Designing a minibinder against a HesB-like protein

The target was the HesB-like protein from Ligilactobacillus equi.

Target sequence: MTLEVMPDAALWFKKEFGFTNGGNIRIYPKIYGGIPTIFPNYYLGIKSQPVTEDGVVVETAVGVSFQILENDTWILNDFDLRLELENNDIKYHFIPHEGVSLDAVSGASAH

Starting minibinder sequence: HRFHPNQFRFYLGLLKDSPEAAERFKAAERELMRRMEAAELRQEDPEDQSEELQIMLEFFDEMAREFPEHADEFRAHKAQLKRNFGL

Folding the sequences together gives this model.
Amino acid sequence: MTLEVMPDAALWFKKEFGFTNGGNIRIYPKIYGGIPTIFPNYYLGIKSQPVTEDGVVVETAVGVSFQILENDTWILNDFDLRLELENNDIKYHFIPHEGVSLDAVSGASAH
Amino acid sequence: HRFHPNQFRFYLGLLKDSPEAAERFKAAERELMRRMEAAELRQEDPEDQSEELQIMLEFFDEMAREFPEHADEFRAHKAQLKRNFGL
């Protein structure tokens, strides 16, 4: 599984979006604006929308699911993404796959 | 933290040995941000960033021309952007 959402983070989203009976959060790449990433060329966006059978779907114990659509799954090619709650804010951790260099992925080693 | 850079920190690192080049890049970045903000205000669907995508592609072309000694880096990131967004 390349997307992981910790229980306290899932509860945070449930409360923040006002989900009372289910709900789905889509995570998607944005050209500009949104949540900064470790990549030089894009941000992350967050959107509530109906869940589909497309891409990666992670269900949580609080009844909220998190989804990355198939066309967006390239954000997980070299990294796992883990959402956790820290100091009342959601932290987006990019965890490199074995053998992946953060310098190479960030473009620092374009040589 | 070094591993969570602003999108443009990498490019400022490439130019750190030339304050004049770094200032020209910062000016270009400010104009890019202005264009991106304007495009974002015009878009109706947050997922439809086709205008922002075109602006970023043009920016990389401009940077490759303005900084020929780093053109390969700007072209590589342009190509990666195109691959990632299905162009």

All structures and binding outcomes described here were computed rather than measured.

The first round changed binder glutamine 49 to lysine and glutamate 52 to aspartate, both in helix 3. Gln49 had rested against target Lys30 and Ile31 and hydrogen-bonded to the backbone of Ile31 and Tyr32, while Glu52 had touched Ile31. Relative to the starting design, predicted affinity was lowered, and the pair was dropped. The variant could not be placed reliably on the target, so repulsion between the new lysine and Lys30 is only a guess.

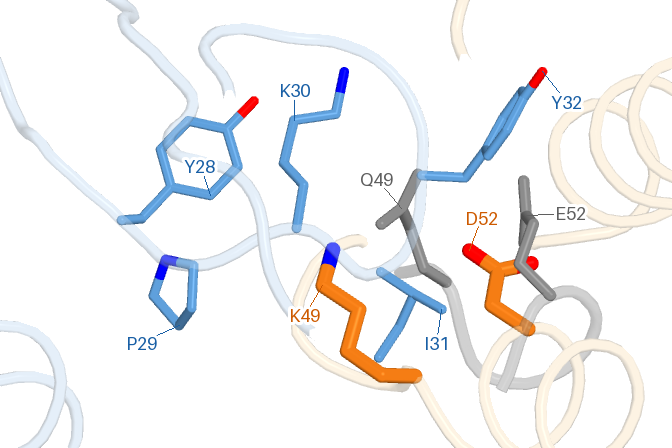
Glutamine 49 to lysine and glutamate 52 to aspartate near target Lys30, Ile31 and Tyr32, with old side chains gray, new ones orange and target residues blue. Dashes in these pictures mark polar contacts in a single prediction; the text counts only contacts that most of the models share.

The second round changed glutamate 40 to tyrosine in helix 2 and glutamine 49 to aspartate. Glu40 had only grazed target Tyr32, and Gln49 sat as before. The predictions classed this mutant as strongly affinity-enhancing, and it became the current lead. In a shifted pose, Tyr40 lay against target Tyr32 and Gly33 and hydrogen-bonded to the Gly33 backbone. Asp49 kept the bond to the target's Ile31 backbone and formed a salt bridge with Lys30. Aromatic packing and charge pairing may both have helped, but their shares could not be separated.

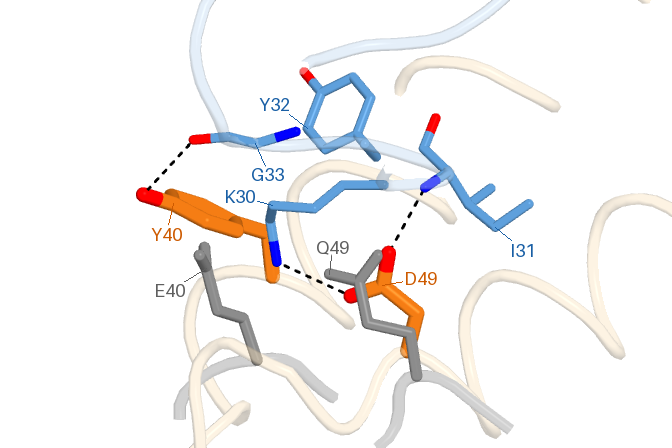
Glutamine 49 to aspartate and glutamate 40 to tyrosine, with target Lys30, Ile31, Tyr32 and Gly33.

Next came arginine 2 to lysine, in the binder's N-terminal loop, with tyrosine 40 to methionine. Arg2 had made a backbone hydrogen bond with target Tyr43, and Tyr40 had covered target Tyr32 and Gly33. The computed effect was unfavorable for binding, and the lead stood. Lys2 had no lasting contact, and Met40 touched Tyr32 but lost Gly33. Methionine lacks tyrosine's ring and hydroxyl, which could explain part of the loss.

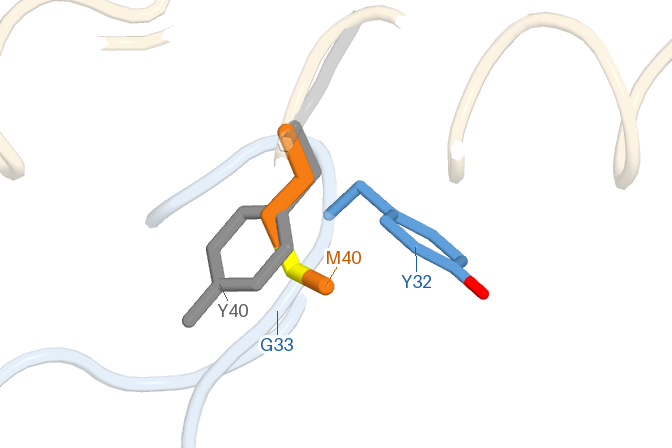
Tyrosine 40 to methionine beside target Tyr32 and Gly33.

Round four took glutamate 47 to arginine, in the loop before helix 3. The glutamate had formed salt bridges with target Arg26 and Lys47 and leaned on Tyr28. Relative to the current lead, predicted affinity fell sharply, and the replacement was discarded. Arg47 still touched target Tyr28 and Lys47, but the bridges vanished and the pose moved. A positive charge probably suited this basic patch poorly.

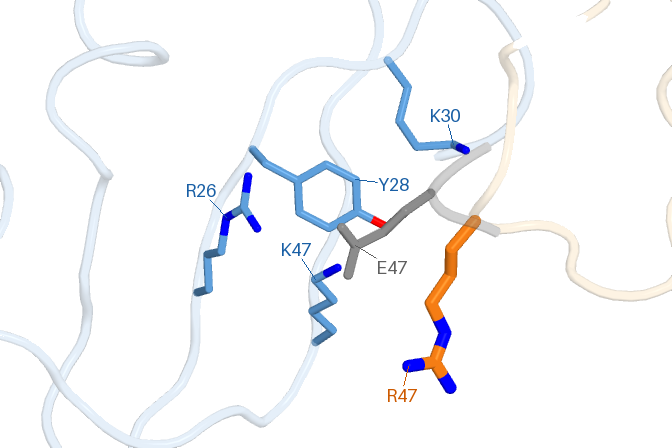
Glutamate 47 to arginine among target Arg26, Tyr28, Lys30 and Lys47.

Round five changed histidine 4 to tyrosine and asparagine 6 to leucine in the N-terminal loop. His4 had lain against target Asn41 and Tyr43, and Asn6 against target Ser106. The mutant was predicted to be affinity-reducing and was set aside. The binder shifted, leaving Tyr4 without a stable partner and Leu6 just brushing target Ile38 and Ser106. The original polar residues may have fitted this surface more closely.

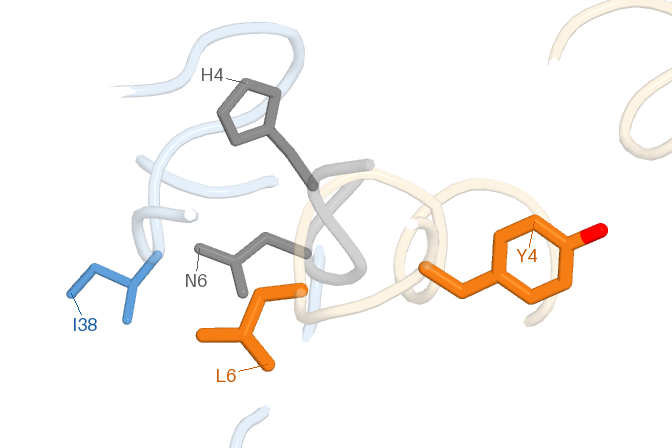
Histidine 4 to tyrosine and asparagine 6 to leucine near target Ile38, with the old binder laid onto the new pose.

Round six changed leucine 81 to alanine in helix 4, where the leucine had made only glancing contact with target Ile31. The modelled effect on binding was very unfavorable, so leucine stayed. Ala81 made no persistent contact, and as the pose moved, binder Met33 left target Tyr32 and binder Asp49 lost its bridge to Lys30. I suspect the leucine supported the helical packing that positioned those residues.

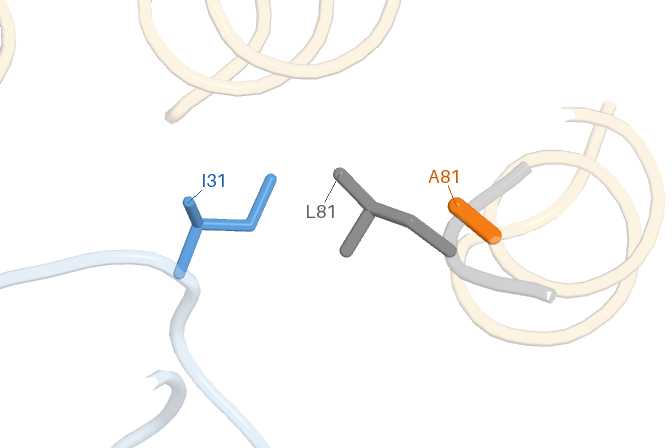
Leucine 81 to alanine near target Ile31.

Round seven combined proline 46 to valine with phenylalanine 85 to isoleucine. Pro46, in the loop before helix 3, had made a backbone hydrogen bond with target Lys30, and Phe85, in helix 4, had nestled against target Pro29, Lys30, Ile31 and Trp74. Expected affinity dropped far below that of the current lead, which was retained. No dependable pose emerged, so contacts could not explain the result. Losing either the proline's rigidity or the broad aromatic face might have been responsible.

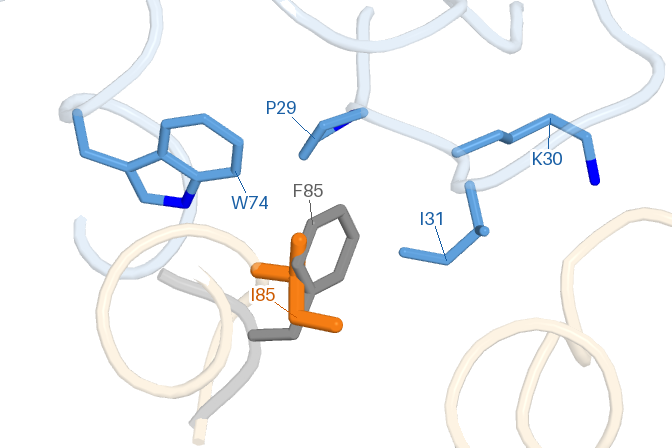
Phenylalanine 85 to isoleucine with target Pro29, Lys30, Ile31 and Trp74, the variant laid onto the earlier design's pose.

Round eight changed glutamine 80 to alanine, at a helix 4 position with no consistent target contact. The predictions classed it as roughly affinity-neutral, and it was not carried forward. Ala80 touched target Ala110, but this small contact near the target's terminus apparently added little.

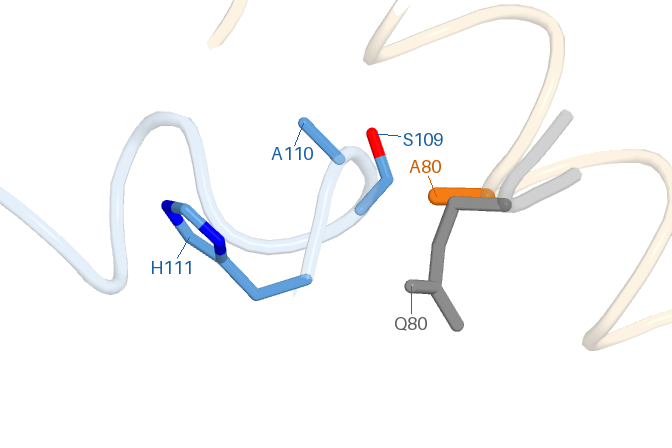
Glutamine 80 to alanine beside target Ser109, Ala110 and His111.

Round nine changed histidine 4 to valine, removing the ring that had rested on target Asn41 and Tyr43. The predicted effect was unfavorable for binding, and histidine remained. Val4 found no steady partner, although binder Gln7 reached target Pro40 in the altered pose. Since tyrosine had also lost contact here, histidine's particular shape and polarity seemed to matter.

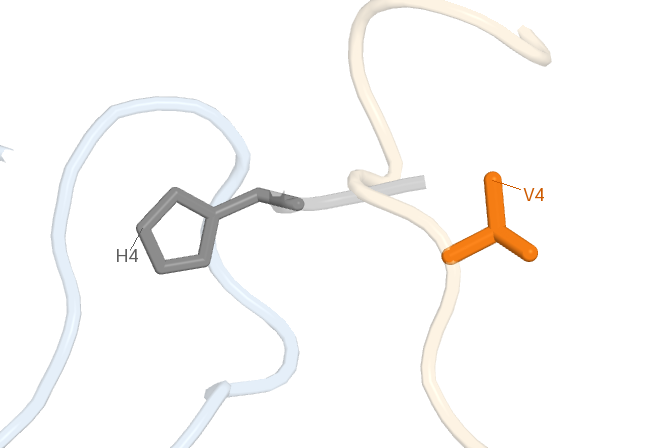
Histidine 4 to valine, with the old binder laid onto the new pose.

Round ten took asparagine 84 to leucine in helix 4. The asparagine had lain against target Trp74 and made a backbone hydrogen bond with it. Relative to the current lead, computed affinity was greatly lowered, and the replacement was rejected. Leu84 still touched Trp74, but the bond was gone, the pose shifted and binder Met33 left target Tyr32. Hydrophobic contact alone was apparently insufficient to preserve the fit.

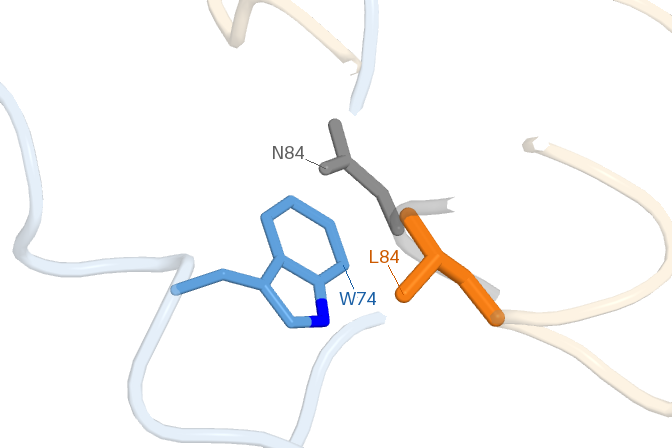
Asparagine 84 to leucine against target Trp74.

Round eleven paired glutamine 7 to tyrosine in helix 1 with glutamate 37 to isoleucine in helix 2. Gln7 had touched target Asn41, and Glu37 had touched and hydrogen-bonded to target Tyr32. The mutant was modelled as strongly affinity-reducing and was dropped. Tyr7 lay on target Pro40 instead, while Ile37 met Tyr32 without the bond. Either that missing bond or the extra bulk at position 7 could have been costly.

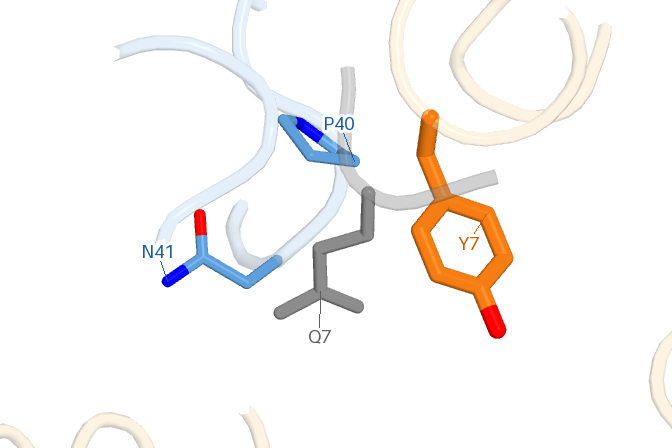
Glutamine 7 to tyrosine near target Pro40 and Asn41.

Round twelve changed tyrosine 40 to tryptophan and asparagine 84 to phenylalanine. The tyrosine had engaged target Tyr32 and Gly33, and the asparagine target Trp74. The expected effect on binding was highly unfavorable, and neither was kept. Both new residues retained those partners and the hydrogen bonds, so local contacts did not explain the loss. The pose did move, parting binder Met33 from target Tyr32, perhaps to accommodate the larger rings.

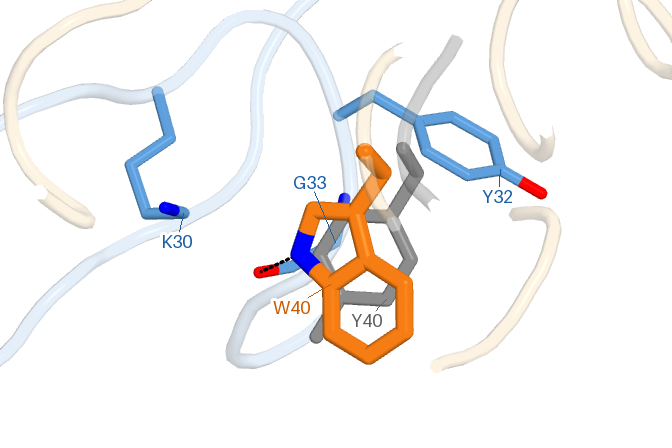
Tyrosine 40 to tryptophan with target Lys30, Tyr32 and Gly33.

Round thirteen changed glutamate 47 to serine and glutamate 52 to leucine. Glu47 had bridged to target Arg26 and Lys47, and Glu52 had rested on target Ile31. Predicted affinity was raised, making this variant the current lead. Ser47 gave up the bridges but touched target Tyr28 and hydrogen-bonded to Lys47, while Leu52 covered target Ile31 and Tyr32. In the shifted pose, binder His4 and Gln43 gained hydrogen bonds to target Tyr43 and Lys30, respectively. Leucine plausibly suited its nonpolar neighbors better than glutamate had, though neither replacement was tested alone.

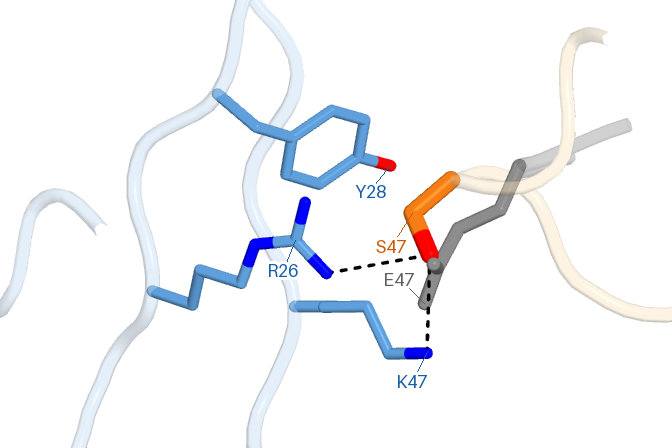
Glutamate 47 to serine beside target Arg26, Tyr28 and Lys47.

Round fourteen combined asparagine 6 to proline with serine 47 to glutamate. In this lead, Asn6 had touched target Pro40, and Ser47 target Tyr28 and Lys47. The predictions classed the mutant as strongly affinity-reducing, and the lead held. Glu47 recovered its salt bridges, but Pro6 only skimmed target Asn41, the pose moved, and the new bonds from binder His4 and Gln43 disappeared. Proline may have distorted the N-terminal loop, or glutamate may have favored a poorer pose.

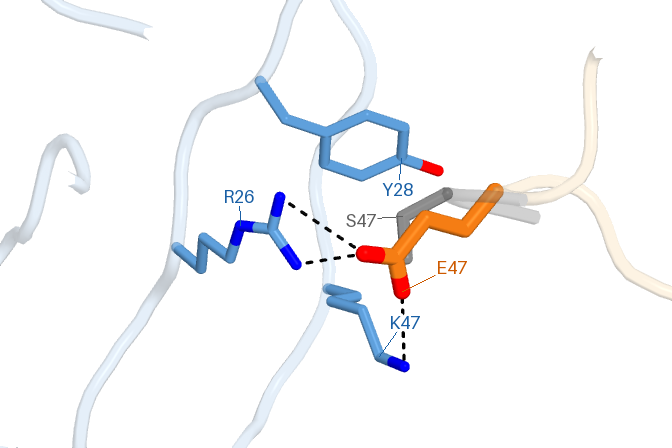
Serine 47 to glutamate beside target Arg26, Tyr28 and Lys47.

Round fifteen changed methionine 33 to glutamate in helix 2, where the methionine by then scarcely reached target Tyr32. The computed effect was favorable for binding, and the variant became the current lead. Glu33 also only grazed Tyr32, so its own contacts offered no explanation. Elsewhere, binder His4 and Gln7 gained contact with target Pro40 and Asn41, while some packing on target Ile31 and Ala110 was lost. The benefit may have been indirect.

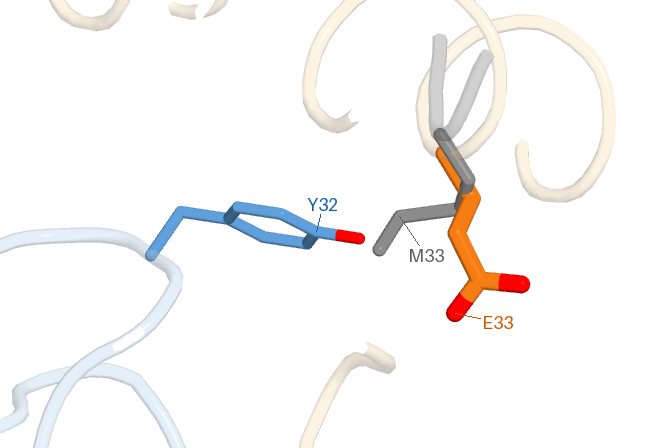
Methionine 33 to glutamate near target Tyr32.

Round sixteen changed phenylalanine 10 to leucine in helix 1 and glutamate 37 to arginine. Phe10 had no stable contact in this lead, whereas Glu37 had hydrogen-bonded to target Tyr32. Relative to the current lead, predicted affinity was lowered, and the pair was discarded. Leu10 remained unengaged, and Arg37 touched Tyr32 without bonding to it. Binder Glu33 took up a bond to Tyr32, but binder Gln7 lost target Asn41 and Tyr43. As with isoleucine, the result suggested a preference for glutamate at 37 without isolating it.

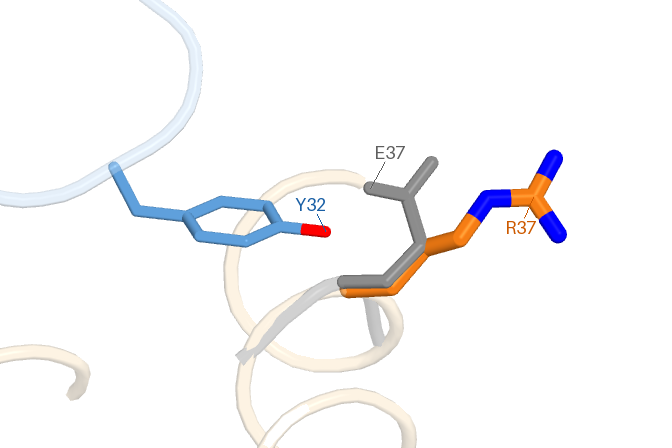
Glutamate 37 to arginine near target Tyr32.

The best design was the one from round fifteen, carrying Glu33, Tyr40, Ser47, Asp49 and Leu52. It was predicted to bind far better than the start, with a confidently modelled interface.

Final sequence: HRFHPNQFRFYLGLLKDSPEAAERFKAAERELERRMEAAYLRQEDPSDDSELLQIMLEFFDEMAREFPEHADEFRAHKAQLKRNFGL

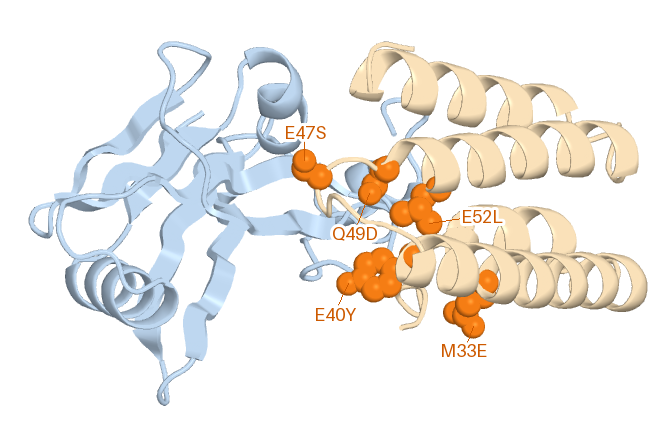
The final complex, with the target pale blue, the binder pale orange and side chains that differ from the start as orange spheres.

The predictions favored a binder built around the target's Lys30 to Gly33 stretch. That meant tyrosine at binder position 40 to cover Tyr32 and bond to Gly33, aspartate at 49 to pair with Lys30, glutamate at 37 to bond to Tyr32, and nonpolar side chains at 36, 52 and 53 against Ile31. Several of these preferences rested on paired replacements or on contacts alone. On the flanks, the favored binder kept His4 and Gln7 near target Pro40 to Tyr43, Asn84 and an aromatic Phe85 against target Trp74, and a small polar residue at 47. Leucine at 81 and glutamate at 33 mattered more than their sparse contacts suggested.

The predictions disfavored arginine at binder position 47, valine at 4, alanine at 81 and leucine at 84. Less certainly, since they came in pairs, they also disfavored positive charge at 37 or 49, larger rings at 7, 40 or 84, proline at 6, and loss of Pro46 or Phe85.